User: A tryptophan sits among the helices of a site on my target, a STAS domain-containing protein from Vibrio. What suits this surface?

Target sequence: MDIKVYLLPQELTIYEVNEVHQDLLDLIETNELIQLDASQVEELDTAGFQLLIWFSKYSQEVNSIPPLCRSGHVVLEYVRTLNVQNQRLLIGQESVSSAYEY

Starting minibinder, 92 residues: MPEDKPDNPEEYLYVLIRLMVESGEPELVPGTLSRFIEDLRRRGIRPTPSLYELMIEILREVLELLEGDEEAREYAEEQIEIMEEELEELEQ

Predicted structure:
Amino acid sequence: MDIKVYLLPQELTIYEVNEVHQDLLDLIETNELIQLDASQVEELDTAGFQLLIWFSKYSQEVNSIPPLCRSGHVVLEYVRTLNVQNQRLLIGQESVSSAYEY
Amino acid sequence: MPEDKPDNPEEYLYVLIRLMVESGEPELVPGTLSRFIEDLRRRGIRPTPSLYELMIEILREVLELLEGDEEAREYAEEQIEIMEEELEELEQ
């Protein structure tokens, strides 16, 4: 099984999400299996997080593989402070379980 | 055209809308839009009247998708009221 790892940029915000989204769509179109590496993410805003939610749902529904190979500190803190409904994003990671909704 | 970072926050909202629709979780849209507004404020970007009008329109469409989920509908309506007050203050 060949999984392509996409390294997320240090800033994953409203300024980056359009380019990253297009990159991922291009990879999906070529039928590659994809996991995201979020270990280098240092800044995350609502748009960046929504991109991760979109990909996590795609990955689970289409490929049945974990969306992230590495979640990184910033993504984990963002999930922990916002809600539980994003646990799909953290499948296969040591996730912070939460009962919150955002 | 290599426009990786648009200057117009409405263009960013369209990207966010596409992602929210593709995720198919309408009950999360009101909270996501509220946080999007806070992201803009942290960057020193003041939302325009047209941006609020777009977000209100999105929330009204979302209300139709939330039929049967009264709690989510009440939250969405609350966000619409907040945004309408902000829009009114901007248009004074």
């Amino acid at each position: 099984m060949d999984i392509k790892v996409y390294l997320l940029p240090q800033e994953l915000t409203i300024y980056e999400v359009n380019e990253v989204h297009q990159d991922l769509l291009d990879l999906i179109e070529t039928n590659e299996l994809i996991q995201l590496d979020a270990s280098q993410v240092e800044e995350l805003d609502t748009a960046g997080f929504q991109l991760l939610i979109w990909f996590s749902k795609y990955s689970q529904e289409v490929n049945s593989i974990p969306p992230l190979c590495r979640s990184g500190h910033v993504v984990l803190e963002y999930v922990r402070t916002l809600n539980v409904q994003n646990q799909r994003l953290l499948i296969g990671q040591e996730s912070v379980s939460s009962a919150y909704e955002y | 055209m290599p426009e990786d970072k648009p200057d117009n926050p409405e263009e960013y909202l369209y990207v966010l809308i596409r992602l929210m629709v593709e995720s198919g979780e309408p009950e999360l849209v009101p909270g996501t839009l509220s946080r999007f507004i806070e992201d803009l404020r942290r960057r020193g970007i003041r939302p325009t009247p047209s941006l609020y009008e777009l977000m209100i329109e999105i929330l009204r469409e979302v209300l139709e998708l939330l039929e049967g989920d009264e709690e989510a509908r009440e939250y969405a309506e609350e966000q619409i009221e907040i945004m309408e007050e902000e829009l009114e203050e901007l248009e004074q």

Expert: That tryptophan is the target's Trp54, which meets the binder's first helix, as do its Ile14, His21 and Gln50. The binder's second helix reaches target Asp45 and Thr46. All structures and binding effects here are computed estimates, untested by experiment.

User: What is the expected outcome of mutating the binder's tyrosine 12 to glutamine and valine 15 to leucine?

Expert: In helix 1, Tyr12 rests against target Ile14 and Tyr15, and Val15 against target Asn18. Binding is predicted to improve, and this variant becomes the parent sequence. Both new residues contact target Ile14, while binder Arg43 gains a hydrogen bond to target Tyr15 and loses a salt bridge to target Glu43. Leucine's longer nonpolar reach may help, though neither mutation is isolated.

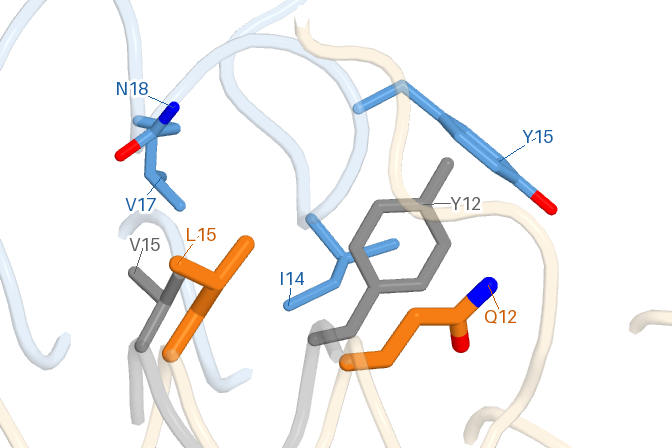
Tyrosine 12 to glutamine and valine 15 to leucine, old side chains gray and new orange, with target Ile14, Tyr15, Val17 and Asn18 in blue. Throughout, dashed lines are the polar contacts of just the one model drawn; the discussion ignores those that don't recur across predictions.

User: What do threonine 32 to leucine and phenylalanine 36 to leucine do to predicted affinity?

Expert: Both helix 2 residues graze target Thr46, and Thr32 also brushes target Gln50. Predicted affinity falls sharply. No reliable bound arrangement emerges, and such light contacts do not explain why.

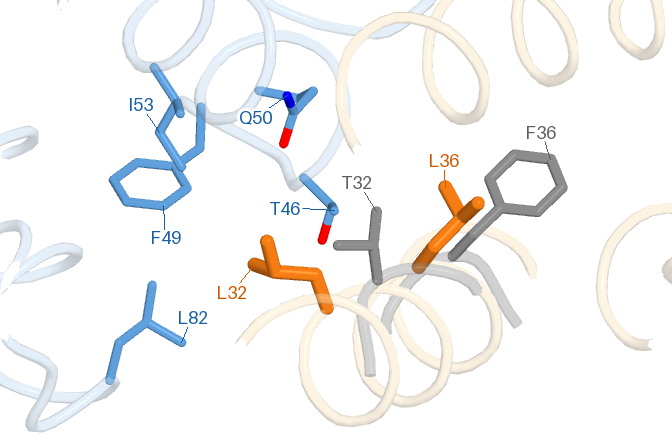
Threonine 32 to leucine and phenylalanine 36 to leucine, near target Thr46, Phe49 and Gln50.

User: Are leucine 16 to arginine and glutamate 22 to isoleucine expected to make the binder less effective?

Expert: From helix 1, Leu16 nestles against target Thr46, Ala47 and Gln50, while Glu22 hydrogen-bonds to target His21 and Trp54. Yes, predicted binding is far weaker, with no dependable placement. Burying a charge or removing hydrogen-bond acceptors could each be responsible.

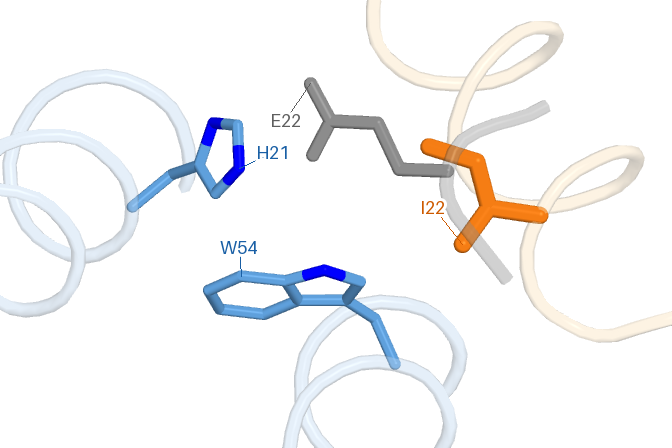
Glutamate 22 to isoleucine, beside target His21 and Trp54.

User: Do leucine 16 to tyrosine and glutamate 22 to histidine leave modeled binding intact?

Expert: The same contacts are involved, around target Ala47 and His21. No, modeled binding is badly impaired, and the binder's position is again uncertain. Tyrosine may be too bulky, or histidine a poor substitute for glutamate's hydrogen bonding.

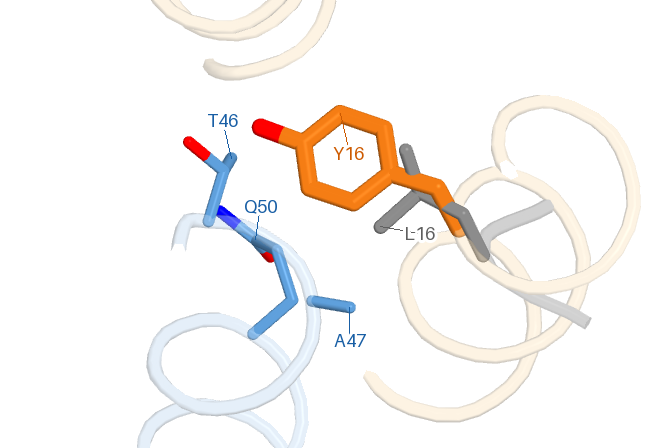
Leucine 16 to tyrosine, beside target Thr46, Ala47 and Gln50.

User: Tell me whether proline 6 to isoleucine with aspartate 39 to alanine is predicted to bind better or worse than the parent sequence.

Expert: Loop residue Pro6 skims target Ile14 and Tyr15. Asp39, in helix 2, hydrogen-bonds to target Thr46's backbone and side chain, near the like-charged target Asp45. The prediction is much worse, without a settled complex. Those bonds may outweigh the repulsion, though losing proline's rigidity could also matter.

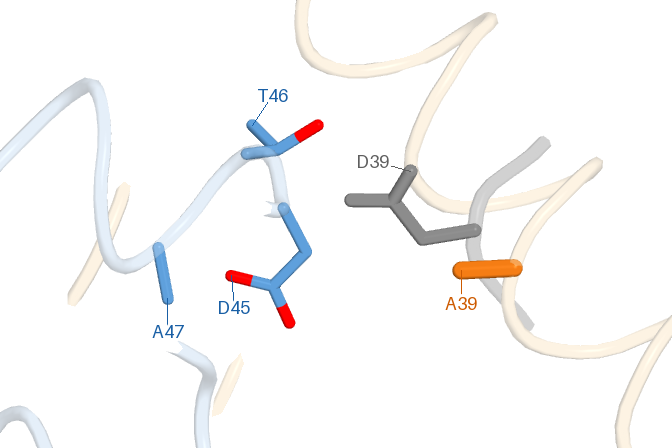
Aspartate 39 to alanine, beside target Asp45, Thr46 and Ala47.

User: What should I expect from leucine 19 to glutamine and aspartate 39 to lysine?

Expert: Leu19, in helix 1, lies against target His21, Gln50 and Leu51, while Asp39 holds target Thr46. Expected binding is greatly diminished, and no trustworthy pose appears. Lysine could attract target Asp45 but cannot accept aspartate's hydrogen bonds, and glutamine may be too polar for leucine's place.

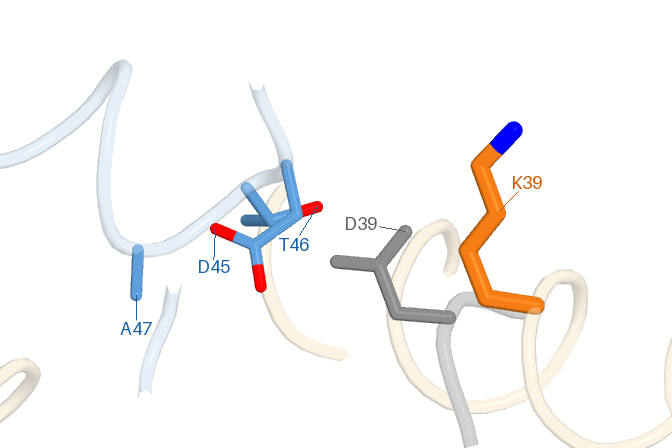
Aspartate 39 to lysine near target Asp45 and Thr46, with the variant overlaid on the earlier pose.

User: How do glutamate 10 to glutamine and glycine 24 to asparagine affect computed affinity?

Expert: Glu10, in helix 1, has no lasting target contact, and loop residue Gly24 grazes target Lys57. Predicted affinity rises, and both mutations join the parent sequence. Asn24 makes a backbone hydrogen bond with that lysine, a plausible contributor, while Gln10 stays unengaged.

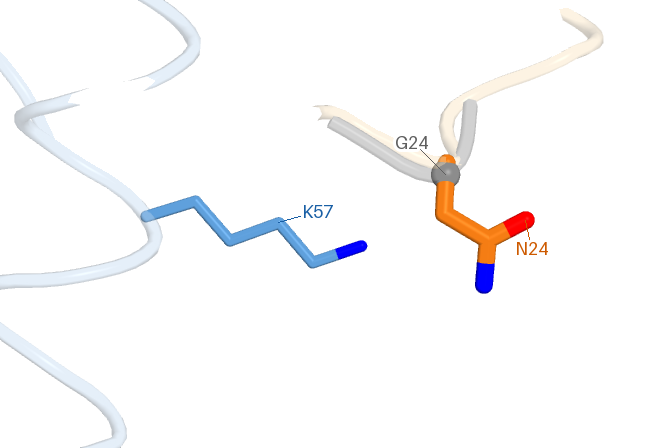
Glycine 24 to asparagine, beside target Lys57.

User: Is the binder expected to be less effective with tyrosine 14 to leucine and serine 23 to threonine?

Expert: In helix 1, Tyr14 has no steady target partner. Ser23 touches target Trp54, hydrogen-bonds to target Gln50 and has a backbone hydrogen bond with target Lys57. No, it is predicted to bind more effectively, so both mutations carry forward. Thr23 keeps those contacts, Leu14 makes none, and binder Gln12 gains a hydrogen bond to target Tyr15. Threonine's added methyl may refine the fit, or leucine may stabilize the helix.

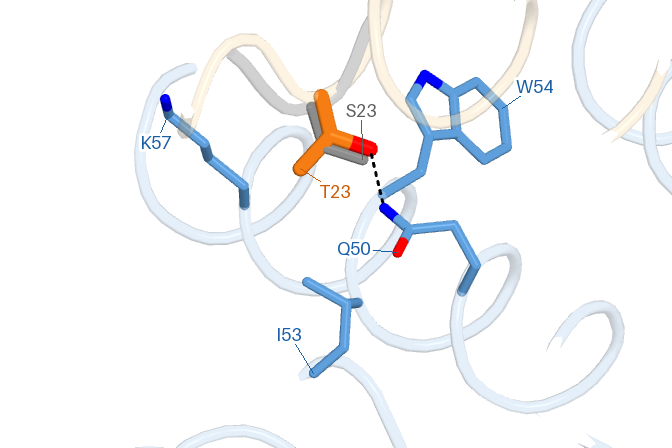
Serine 23 to threonine, among target Gln50, Ile53, Trp54 and Lys57.

User: Does modeled binding stay intact with glutamate 67 to glycine and glutamate 85 to arginine?

Expert: Neither Glu67, in a loop, nor Glu85, in helix 4, engages the target. Yes, predicted binding is essentially untouched, presumably because their replacements do not either. The parent sequence stays.

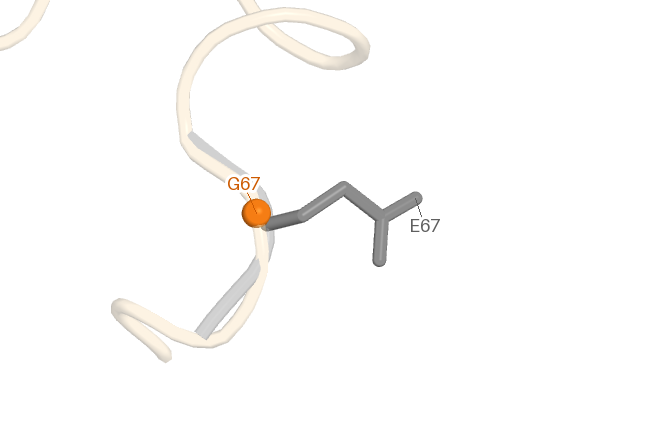
Glutamate 67 to glycine, with no target residue close enough to draw.

User: Is predicted binding better or worse with leucine 16 to valine and glycine 31 to isoleucine?

Expert: Leu16 now contacts target Ala47 and Gln50, while Gly31, in helix 2, has no stable partner there. Modeled binding is worse. Val16 retains only the alanine contact, and binder Leu19 trades target Val17 for Gln50. Valine may be too short, although Ile31, still unengaged, could act indirectly.

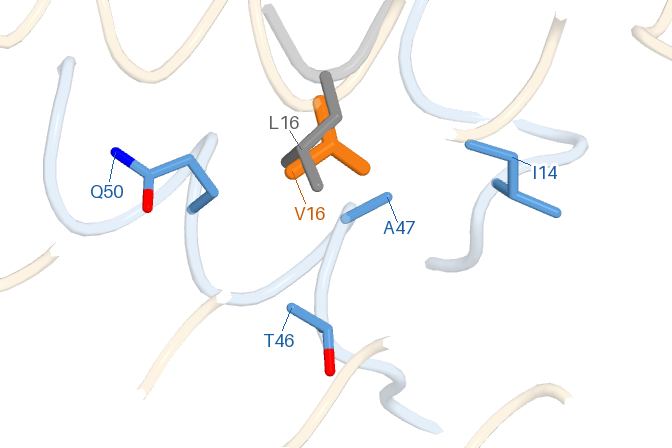
Leucine 16 to valine, near target Ile14, Ala47 and Gln50.

User: What is the likely result of glutamate 22 to asparagine and leucine 28 to asparagine?

Expert: Glu22 hydrogen-bonds to target His21, and Leu28, in helix 2, brushes target Ile53 and Asn86. Binding is expected to drop steeply. The binder shifts, Asn22 loses contact, Asn28 only grazes target Asn83, and binder Gln12 and Leu15 leave target Ile14. Asparagine may be too short to reach the histidine.

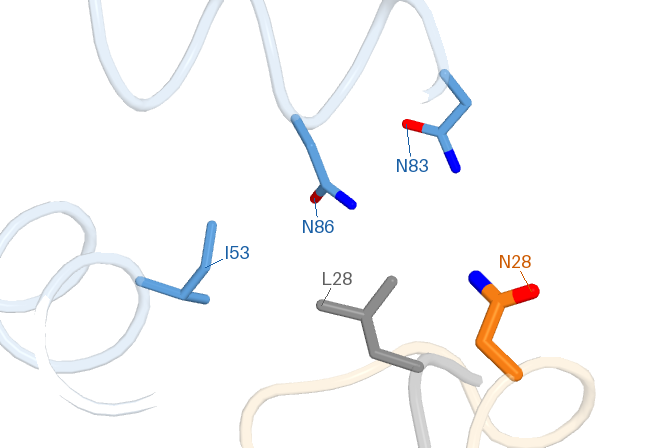
Leucine 28 to asparagine, near target Ile53, Asn83 and Asn86.

User: What happens to predicted affinity with glutamate 74 to arginine and tyrosine 75 to phenylalanine?

Expert: Both sit in helix 4 without persistent target contacts. Computed affinity holds about steady, probably because the replacements also stay off the interface. Neither is kept.

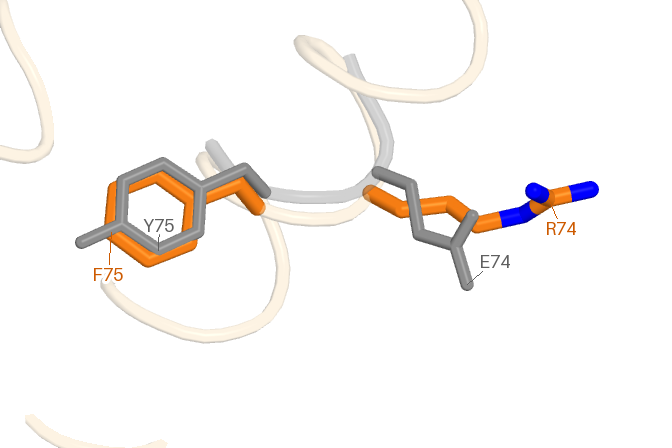
Glutamate 74 to arginine and tyrosine 75 to phenylalanine, with no target residue nearby.

User: Are asparagine 24 to serine and arginine 43 to tryptophan predicted to render the binder less effective?

Expert: Asn24 has its backbone bond with target Lys57, and Arg43, in helix 2, hydrogen-bonds to target Tyr15. Yes, it is expected to bind far less effectively. Both bonds vanish as the binder moves, with Ser24 skimming target Gln50 and Trp43 lying against target Ile14 and Tyr15. The added packing apparently cannot compensate.

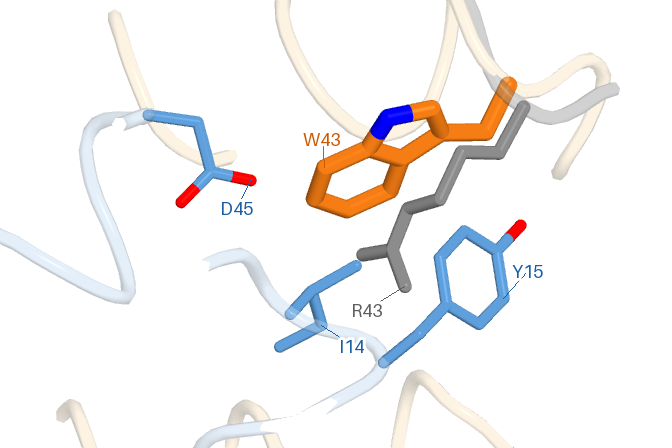
Arginine 43 to tryptophan near target Ile14, Tyr15 and Asp45, with the old binder overlaid on the new pose.

User: Is modeled binding preserved with glutamine 12 to alanine and threonine 32 to leucine?

Expert: Gln12 touches target Ile14 and hydrogen-bonds to its neighbor Tyr15, while Thr32 grazes target Thr46 and Gln50. No, predicted binding suffers greatly. In a shifted pose, Ala12 keeps only the isoleucine contact, Leu32 additionally brushes target Phe49, and binder Glu22 releases target His21. Both variants containing Leu32 fare badly, which casts suspicion on it without isolating it.

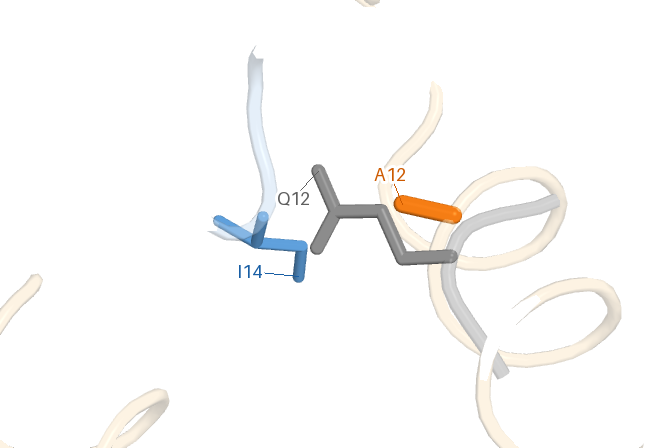
Glutamine 12 to alanine beside target Ile14, with the old binder overlaid on the new pose.

User: Is leucine 15 to glutamine with leucine 19 to isoleucine expected to bind better or worse?

Expert: Leu15 covers target Ile14, Val17 and Asn18, and Leu19 meets target Val17 and His21. Predicted binding looks about equal, so the parent sequence stays. Gln15 keeps only the asparagine contact, while Ile19 reaches target Val17, Gln50, Leu51 and Trp54. Gains at one position may offset losses at the other.

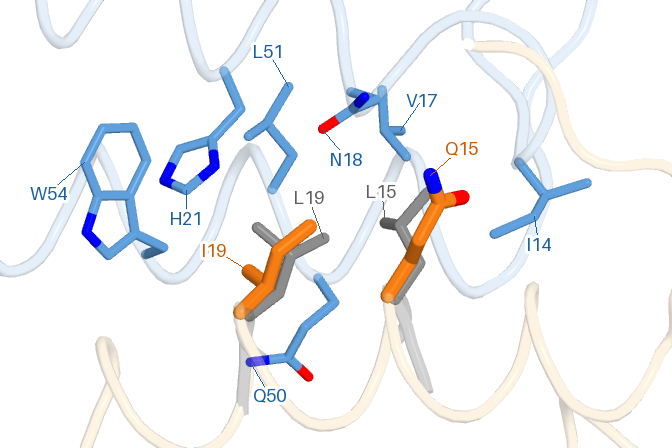
Leucine 15 to glutamine and leucine 19 to isoleucine, near target Val17, Asn18, Leu51 and Trp54.

User: What outcome is expected for leucine 15 to asparagine and glutamate 25 to arginine?

Expert: Leu15 covers that same patch, and loop residue Glu25 forms a salt bridge with target Lys57. Predicted binding is much diminished. The binder shifts, Asn15 scarcely reaches target Asn18, and both the salt bridge and binder Asn24's backbone bond disappear. Arg25 still touches the lysine, so repulsion may compound the lost packing.

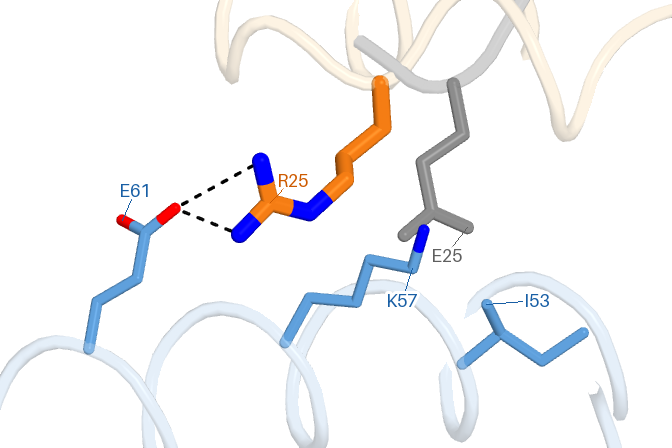
Glutamate 25 to arginine, near target Ile53, Lys57 and Glu61.

User: What do arginine 18 to asparagine and leucine 19 to tyrosine do to computed affinity?

Expert: Binder Arg18, in helix 1, grazes target Asn18, while Leu19 rests on target Val17 and His21. Predicted affinity falls steeply. The new asparagine makes no steady contact. Tyr19 packs widely and hydrogen-bonds to the backbone of target Ala47 and Leu51, but the binder shifts, and its Gln12 and Leu15 leave target Ile14. Accommodating the ring may cost more than it gains.

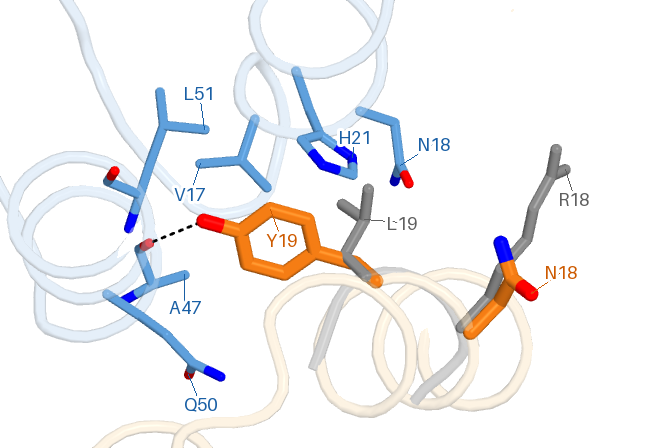
Arginine 18 to asparagine and leucine 19 to tyrosine near target Asn18, His21 and Leu51, with the old binder overlaid on the new pose.

User: Are leucine 19 to threonine and asparagine 24 to glutamine expected to make binding less effective?

Expert: Leu19 contacts target Val17 and His21, and Asn24 bonds with target Lys57. Yes, modeled binding is far weaker. In an altered pose, Thr19 meets target Trp54, Gln24 hydrogen-bonds to target Gln50, and binder Leu15 loses target Ile14 and Val17. Threonine may be too small and polar here, or glutamine may redirect the loop.

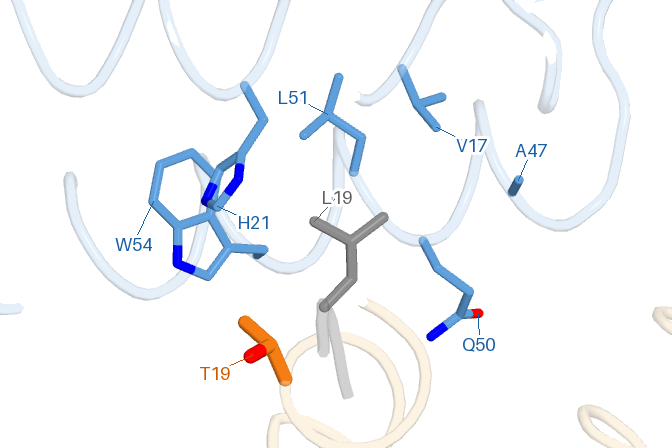
Leucine 19 to threonine, near target Val17, His21 and Trp54.

User: Which design comes out best overall?

Expert: The one combining glutamate 10 to glutamine, tyrosine 12 to glutamine, tyrosine 14 to leucine, valine 15 to leucine, serine 23 to threonine and glycine 24 to asparagine. It is predicted to bind far better than the start, with a confidently modeled interface.

Final sequence: MPEDKPDNPQEQLLLLIRLMVETNEPELVPGTLSRFIEDLRRRGIRPTPSLYELMIEILREVLELLEGDEEAREYAEEQIEIMEEELEELEQ

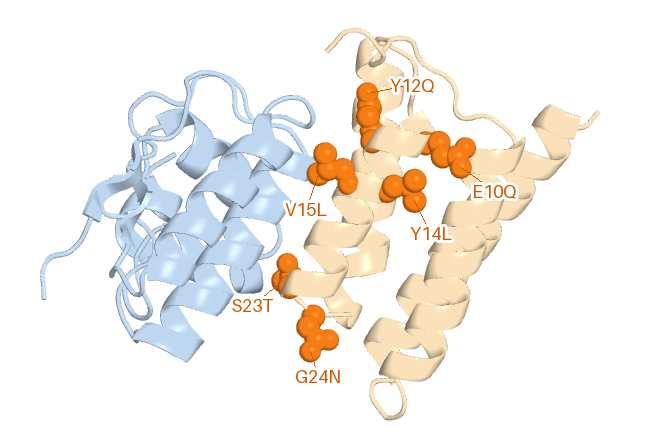
The final complex, target pale blue and binder pale orange, with side chains that differ from the start as orange spheres.

User: What does this target want from a binder?

Expert: The mutations come in pairs, so individual preferences are inferences. The predictions favor medium-sized nonpolar side chains along binder helix 1: Leu15, Leu16, Leu19 and Met20, facing target Ile14, Val17, His21, Ala47 and Gln50. Glutamine at 15 is tolerated alongside isoleucine at 19.

Around that core, they favor matched polar partners: binder Gln12 and Arg43 for target Tyr15, Glu22 for target His21, Thr23 for target Gln50 beside Trp54, Asn24 and Glu25 for target Lys57, and Asp39 for target Thr46, where binder Arg35 also rests.

They argue against tyrosine at binder positions 16 or 19, arginine or valine at 16, polar residues at 19, leucine at 32, positive charge at 25 or 39, and giving up those surrounding hydrogen bonds for extra bulk.